# A nanobody against a TusA family sulfurtransferase

A histidine sits on a strand near the start of the target, a TusA family sulfurtransferase from Alphaproteobacteria. Its ring can both stack against other side chains and form hydrogen bonds. Around it lie a phenylalanine, a proline-containing loop and several acidic residues. The binder is a nanobody (VHH) of 121 residues.

Target sequence: MHSTTPRQDSTVPDFHLDITDQVCPLTFVRTKLVIERMAPGQVVEVRLKGAEPLENVPRSVKEFGHSVLSLEAEGPSNGPNDIHILLIRKEKA

Starting binder sequence: QVQLQESGGGLVQAGGSLRLSCAASGRTSSVFRMGWFRQAPGTEREFVAAIRVISGRAYYADSVKGRFTISIDKAKNTVYLQMNSLKPEDTAVYYCAASLSYDAPATYDYWGQGTQVTVSS

A model of the two together, with the target as the first chain:
């Protein structure tokens, strides 16, 4: 039996997106499309890498009025080519 | 195919501790997240905790934050749930779950059969 995951914490992801194989602008386009499916207050966890996406995706998300909750390296290395996990909360309006 | 086997459930008095284990086997290389859910009779299944396999980043339901700790032994493909300061309200069947694909919305693709935790007052 499968059931929907109950929402318990504003930082627990409701959606996942992996854009590690994408380049700008598709990195932001894919992220924007997921956010459009979300309800306000919901969170998406985005897996991304590369100097340009790591700078541009969080910036663009903020410019569209949403919150960046965190951006952290997935593994022990923290270079621009290492995979990072970005948490985004959809804001109202 | 991924198989999940929970263990470590039992009867414990309020204020006590238990440690649950969930061993994953089969095609586990693509598992990126494992988690724990619980269900008491007559209620909906409730999220408890989850962990990202590679980073070790953990997420907790507010009701268990500060009392429960999720951890992973990647070499053994095993996730643990350390449950401290247990309350009667924590009584439930605890299920292990695993995610293999990035879906939107977030989903768990595989589930264990569950282990009973009973907290007496």
């Amino acid at each position: 039996m499968h059931s929907t995951t109950p929402r318990q914490d504003s930082t627990v992801p409701d959606f996942h997106l992996d854009i590690t194989d994408q380049v700008c602008p598709l990195t932001f386009v894919r992220t924007k499309l997921v956010i459009e499916r979300m309800a306000p207050g919901q969170v998406v966890e985005v897996r991304l890498k590369g100097a340009e996406p790591l700078e541009n995706v969080p910036r663009s998300v903020k410019e569209f009025g949403h919150s960046v909750l965190s951006l952290e390296a997935e593994g022990p290395s923290n270079g621009p080519n290492d995979i990072h996990i970005l948490l985004i909360r959809k804001e109202k309006a | 195919q991924v198989q999940l086997q929970e263990s470590g459930g039992g009867l414990v008095q309020a204020g006590g501790s238990l440690r649950l284990s969930c061993a994953a086997s089969g095609r586990t290389s693509s598992v990126f997240r494992m988690g724990w859910f619980r269900q008491a009779p007559g209620t909906e299944r409730e999220f408890v905790a989850a962990i990202r396999v590679i980073s070790g980043r953990a997420y907790y339901a507010d009701s268990v934050k500060g009392r429960f700790t999720i951890s992973i032994d990647k070499a053994k493909n095993t996730v643990y749930l350390q449950m401290n300061s247990l309350k009667p309200e924590d009584t439930a069947v605890y299920y292990c779950a695993a995610s293999l694909s990035y879906d939107a919305p977030a989903t768990y693709d595989y589930w264990g059969q569950g282990t009973q935790v009973t907290v007496s007052s």

Every structure here is a computed model, and every binding outcome is a prediction from such models rather than a measurement. Numbering runs sequentially along each chain and follows no antibody scheme. Each step makes one replacement in the running best and is compared with it.

## CDR1 and CDR3 at the histidine

Step 1. Modeling suggests that, with D to E at position 103 in CDR3, the binder retains about the same affinity. D103 makes a backbone-to-backbone hydrogen bond with the target's histidine, H16. E103 only grazes H16, while binder A106 picks up contact with target F15. These changes may offset each other, and the negative charge is preserved. The starting design remains the running best.

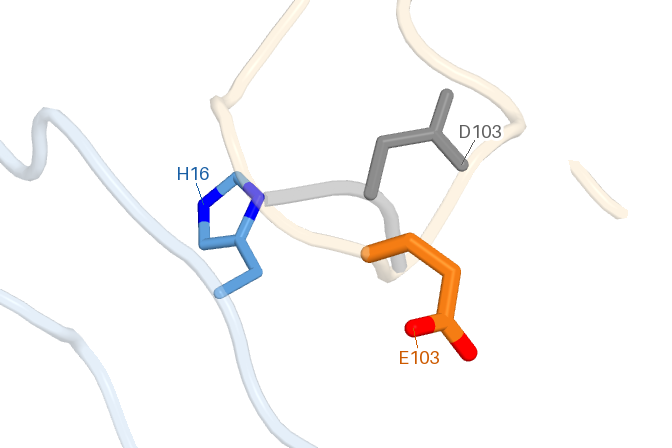
D to E at position 103 beside target H16, with the old side chain in gray, the new one in orange and target residues in blue. Only one of the repeated predictions is pictured each time, with dashes for its possible hydrogen bonds; a bond that most other predictions lack is treated as absent in the text.

Step 2. In silico, R to H at position 33 in CDR1 should lower affinity. R33 hydrogen-bonds to target H16, and with histidine the model finds no reliable placement for the binder. A shorter, mostly neutral side chain probably cannot stand in for arginine here. R33 stays.

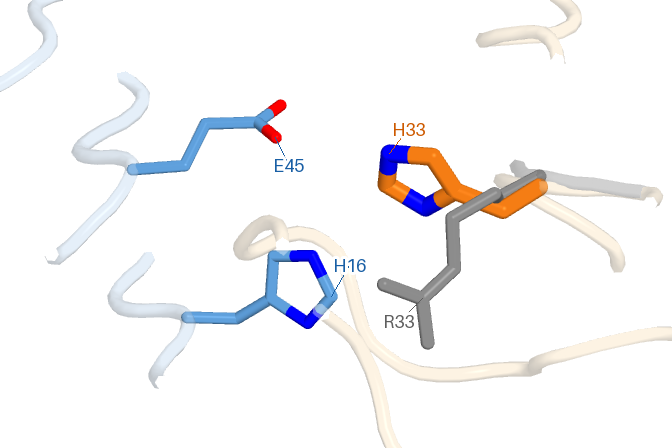
R to H at position 33, laid onto the earlier design's pose, with target H16 and E45.

Step 3. Owing to F to L at position 32, also in CDR1, the complex is predicted to weaken. F32 rests against target H16, whereas the leucine variant has no dependable binding geometry. A flat aromatic ring may suit the histidine better than a branched chain does. F32 is kept.

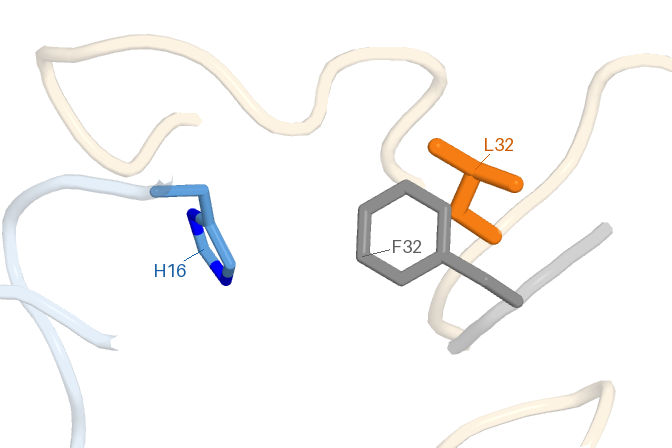
F to L at position 32, next to target H16.

## Along the CDR3 loop

Step 4. The thing to know about A to I at position 106 is that it greatly strengthens the predicted interaction. A106 touches target D14 and H16 and shares a backbone hydrogen bond with D14. I106 keeps that bond and spreads across target P13, D14, F15 and H16, plausibly burying more nonpolar surface.

The binder also shifts. Its R33 gains a salt bridge to target E45, its R57 meets target I85, and its Y102 hydrogen-bonds to target D18. Binder F32 leaves target H16, binder I54 leaves target E74, and R57 loses its hydrogen bond to target S70. The gain may owe something to this whole rearrangement. The I106 design becomes the running best.

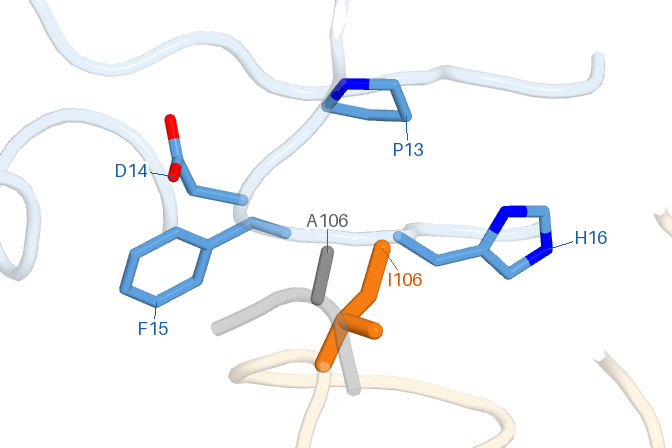
A to I at position 106, with target P13, D14, F15 and H16.

Step 5. The binder bearing D to R at position 103 is predicted to engage the target far less tightly than the running best does. In the shifted pose, D103 only skims target H16, L17 and D18, yet the arginine variant cannot be placed with confidence. Target R30 is nearby, so reversing the charge may turn attraction into repulsion. D103 stays.

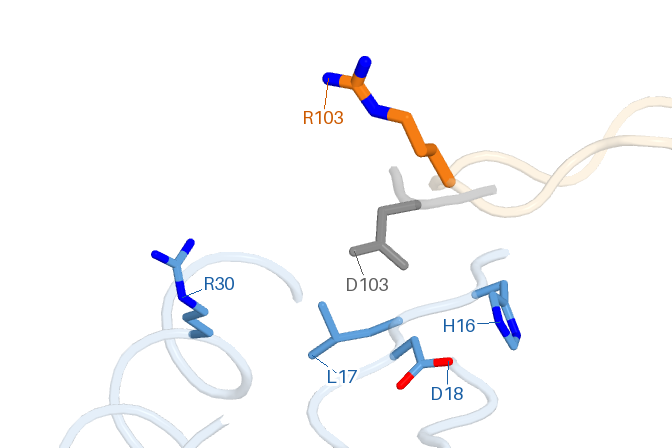
D to R at position 103, with target H16, L17, D18 and R30.

Step 6. Modeling suggests that, with S to L at position 99, the binder loses much of its affinity. S99 has no consistent contact with the target, while L99 reaches target H16 and the binder moves. Binder F32 returns to H16, and binder R33 and R52 meet target P13 and I85, respectively. However, the links from binder R33, R57 and Y102 to target E45, I85 and D18 disappear. The added bulk seems to displace a better arrangement, so S99 is retained.

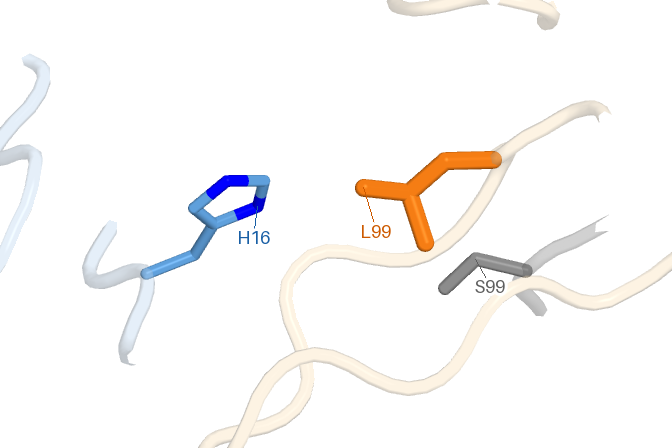
S to L at position 99, beside target H16.

## The charged flanks of the site

Step 7. In silico, R to A at position 57 in CDR2 should lower affinity sharply. R57 forms a salt bridge with target E72 and lies against target I85. Alanine offers neither the charge nor the reach, which probably explains why the model settles on no clear pose. R57 stays.

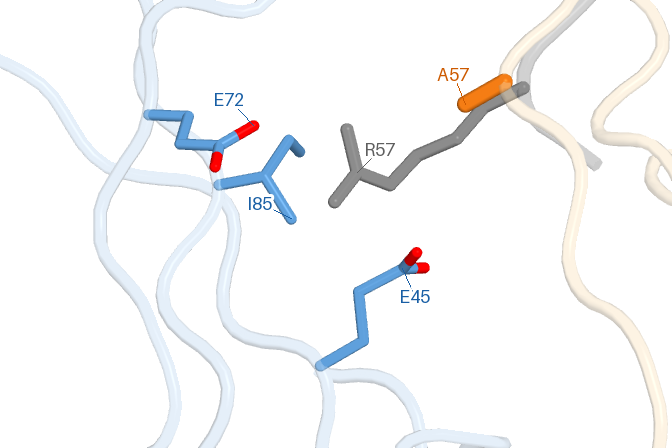
R to A at position 57, with target E45, E72 and I85.

Step 8. With Y to D at position 102 in CDR3, the modeled complex stays about as stable as before. Y102 leans on target D18 and hydrogen-bonds to it. D102 instead puts a negative charge close to that acid, while binder R52 gains a hydrogen bond to target H16. The new bond may compensate, or the tyrosine may contribute little. The running best keeps Y102.

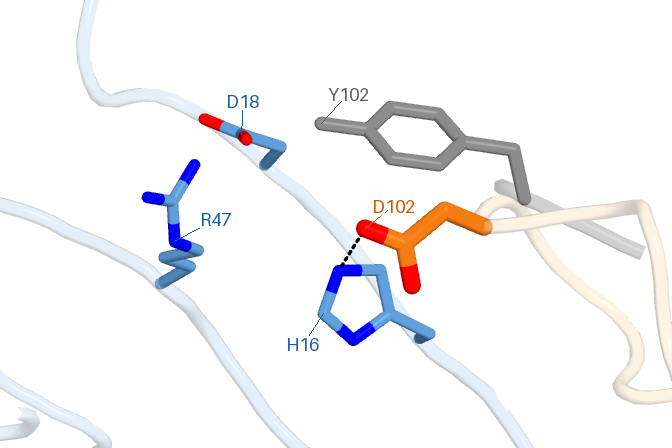
Y to D at position 102, with target H16, D18 and R47.

Step 9. The thing to know about D to S at position 103 is that it greatly weakens the predicted interaction. D103 makes only glancing contact with target H16, L17 and D18, and S103 just brushes H16. So small a change in contact does not explain the loss. The missing negative charge might, since glutamate is tolerated in the starting design. D103 is kept.

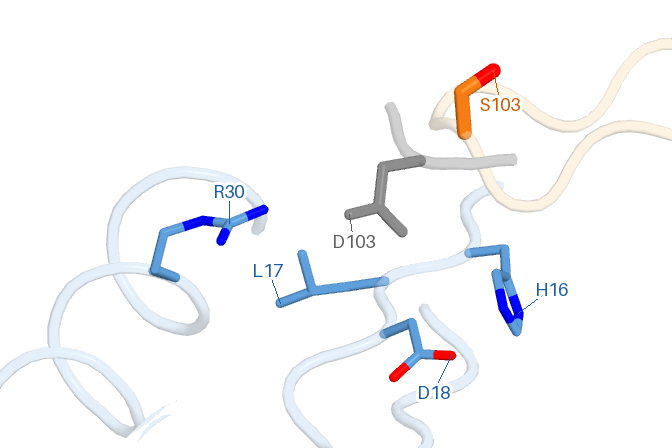
D to S at position 103, with target H16, L17, D18 and R30.

## CDR3 against the target strand

Step 10. The binder bearing A to D at position 104 is expected to engage the target far less tightly than the running best does. In this running best, A104 supplies a backbone-to-backbone hydrogen bond with target H16. The aspartate variant yields no trustworthy pose. A larger, charged side chain may be hard to accommodate where the two backbones meet. The replacement is dropped.

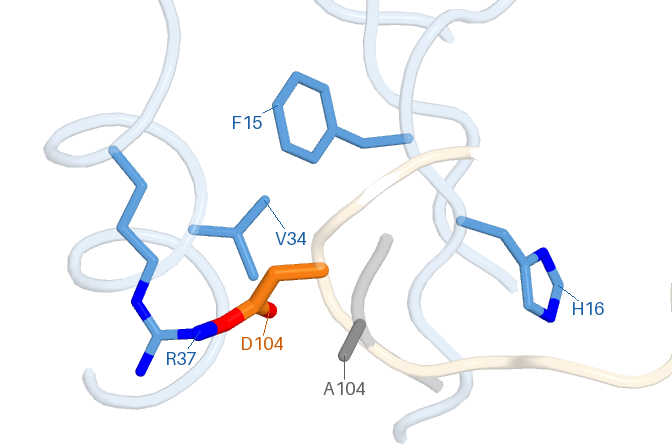
A to D at position 104, with target F15, H16, V34 and R37.

Step 11. Modeling suggests that, with I to V at position 106, the binder suffers a large loss of affinity. I106 covers target P13 through H16 and bonds to the D14 backbone, but valine leaves the binder's placement uncertain. The two differ by a single carbon, so isoleucine's extra reach appears to matter. I106 stays.

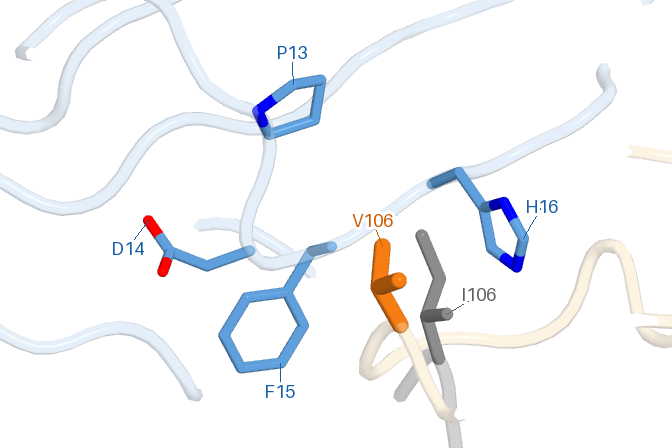
I to V at position 106, with target P13, D14, F15 and H16.

Step 12. In silico, P to N at position 105 should lower affinity. Both residues sit against target F15, so the contacts alone do not account for the difference. Proline may stiffen the loop and offer the aromatic ring a better nonpolar partner than an amide does. P105 is retained.

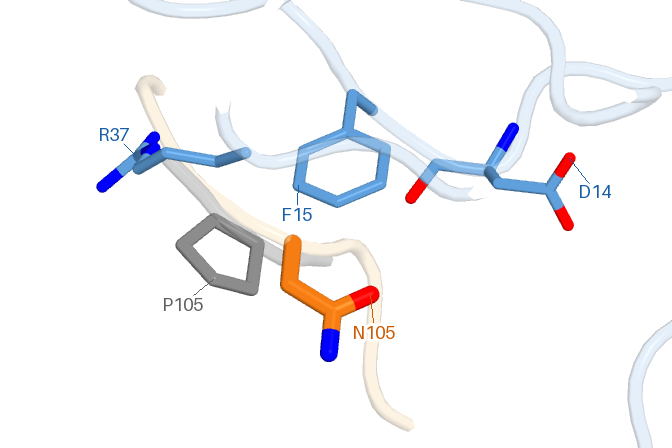
P to N at position 105, with target D14, F15 and R37.

Step 13. Owing to D to I at position 103, the complex is predicted to weaken greatly. The light contacts of D103 with target H16, L17 and D18 give way to a model with no reliable pose. Basic, small polar and hydrophobic side chains have now all fared poorly here, which points to a preference for an acid. D103 stays.

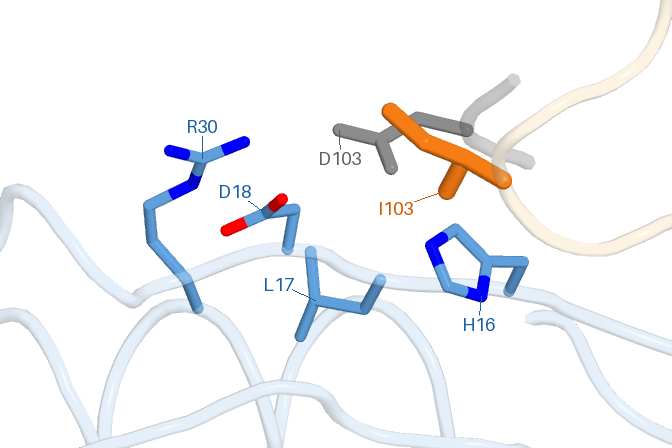
D to I at position 103, laid onto the earlier design's pose, with target H16, L17, D18 and R30.

## CDR2 and CDR3 across the sheet

Step 14. The thing to know about R to H at position 57 is that it weakens the predicted interaction. R57's salt bridge to target E72 and its contact with target I85 dwindle to faint touches on E72, E74 and I85. Histidine costs less than alanine does, but it too seems to lack the length and steady positive charge this spot favors. R57 is kept.

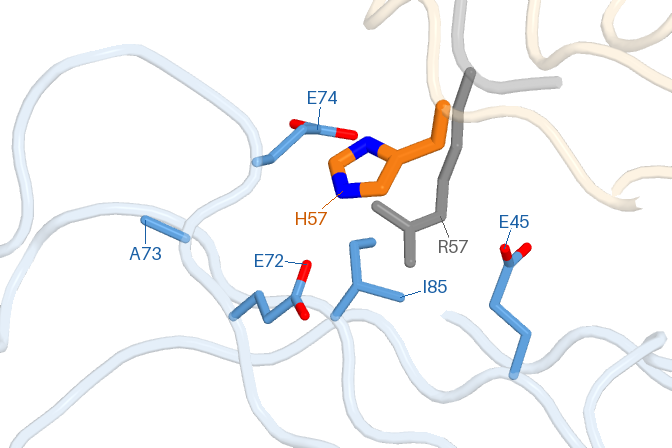
R to H at position 57, with target E45, E72, A73, E74 and I85.

Step 15. The binder bearing A to G at position 104 is predicted to engage the target far more tightly than the running best does. Both residues make the same backbone hydrogen bond with target H16, so the contacts offer no direct explanation. Removing the methyl group may relieve crowding or allow a backbone conformation that alanine disfavors. The design with G104 and I106 becomes the running best.

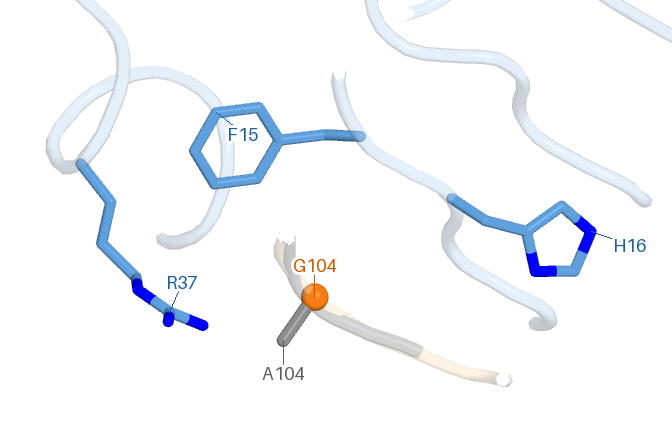
A to G at position 104, with target F15, H16 and R37.

Step 16. Modeling suggests that, with Y to N at position 59 in CDR2, the binder loses affinity. Y59 lies across target V12, P13, E45 and L87 and hydrogen-bonds to E45. N59 reaches only P13, and binder R57 switches its salt bridge from target E72 to E45. Asparagine is probably too small to cover this partly nonpolar patch. Y59 stays.

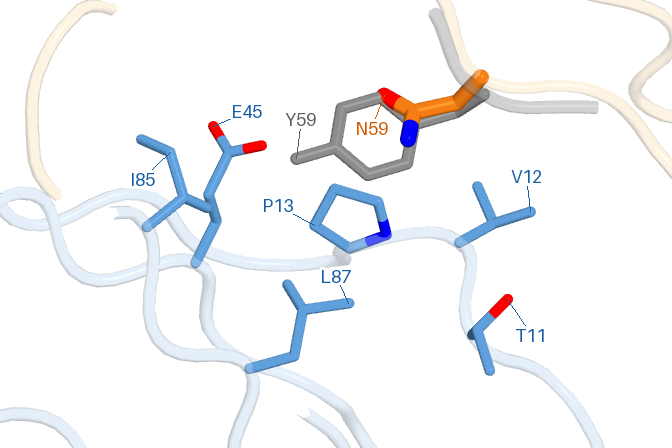
Y to N at position 59, with target T11, V12, P13, E45, I85 and L87.

Step 17. In silico, I to A at position 106, which restores the starting residue with G104 now present, should lower affinity sharply. A106 keeps its contact and backbone bond with target D14 but gives up P13, F15 and H16. Binder F32, I54 and Y102 gain contact with target H16, E74 and L17, respectively. Meanwhile, binder R33 loses its salt bridge to target E45, binder Y59 no longer rests on E45, and binder R57 leaves target I85. This partly undoes step 4, suggesting that isoleucine helps set the wider pose. I106 is retained.

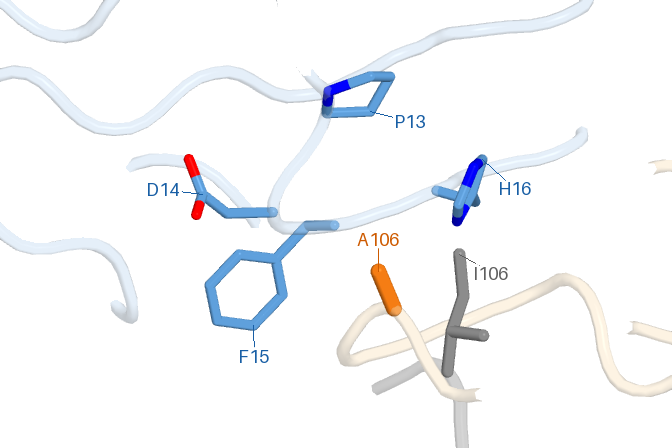
I to A at position 106, with target P13, D14, F15 and H16.

Step 18. Owing to G to K at position 104, the complex is predicted to weaken greatly. The backbone bond with target H16 survives and binder W111 gains a contact with target H2, so the contacts do not explain the drop. Glycine outdoes alanine, while both aspartate and lysine fare poorly, suggesting that this position has little room for a side chain of either charge. G104 stays.

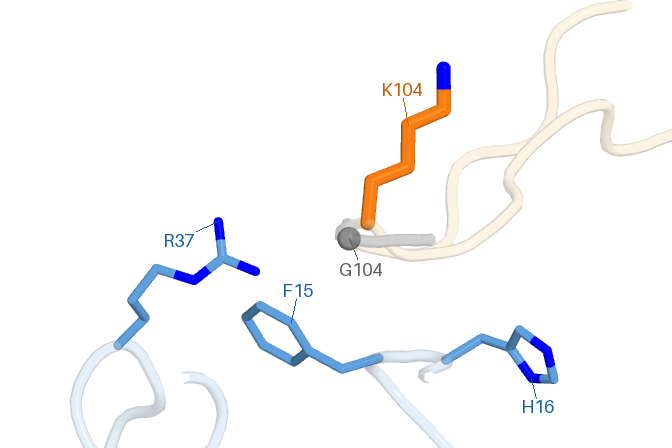
G to K at position 104, with target F15, H16 and R37.

## The assembled interface

The best design overall comes from step 15 and carries A to I at position 106 and A to G at position 104. It is predicted to bind far better than the starting design, and its interface is modeled with confidence.

Final binder sequence: QVQLQESGGGLVQAGGSLRLSCAASGRTSSVFRMGWFRQAPGTEREFVAAIRVISGRAYYADSVKGRFTISIDKAKNTVYLQMNSLKPEDTAVYYCAASLSYDGPITYDYWGQGTQVTVSS

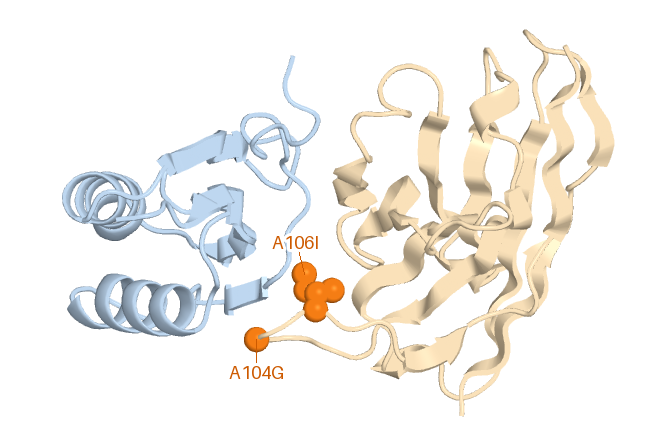
The whole final complex, with the target in pale blue, the binder in pale orange and the side chains that differ from the start as orange spheres.

The predictions favor a CDR3 that lies close along target P13 to D18, held by backbone hydrogen bonds from binder 104 to target H16 and from binder 106 to target D14. Among the residues tried, they favor glycine at 104, proline at 105 against target F15, and isoleucine at 106 for its nonpolar reach. Binder position 103 appears to need an acid. In the final model, D103 forms a salt bridge with target R30, touches L17 and hydrogen-bonds to the D18 backbone, which offers a plausible reason. Binder position 102 is more forgiving, accepting aspartate about as well as tyrosine.

Across the sheet, the models favor long basic side chains facing the target's acids: binder R57 at target E72, and binder R33 at target E45, which the untested binder R52 also contacts. They also favor tyrosine at binder 59 to cover target V12, P13 and L87 while bonding to E45.

The changes they disfavor in the binder are added bulk at 99 or 104, loss of the acid at 103, a polar amide at 105, and smaller side chains at 33, 57, 59 or 106, along with leucine at 32 in the starting pose.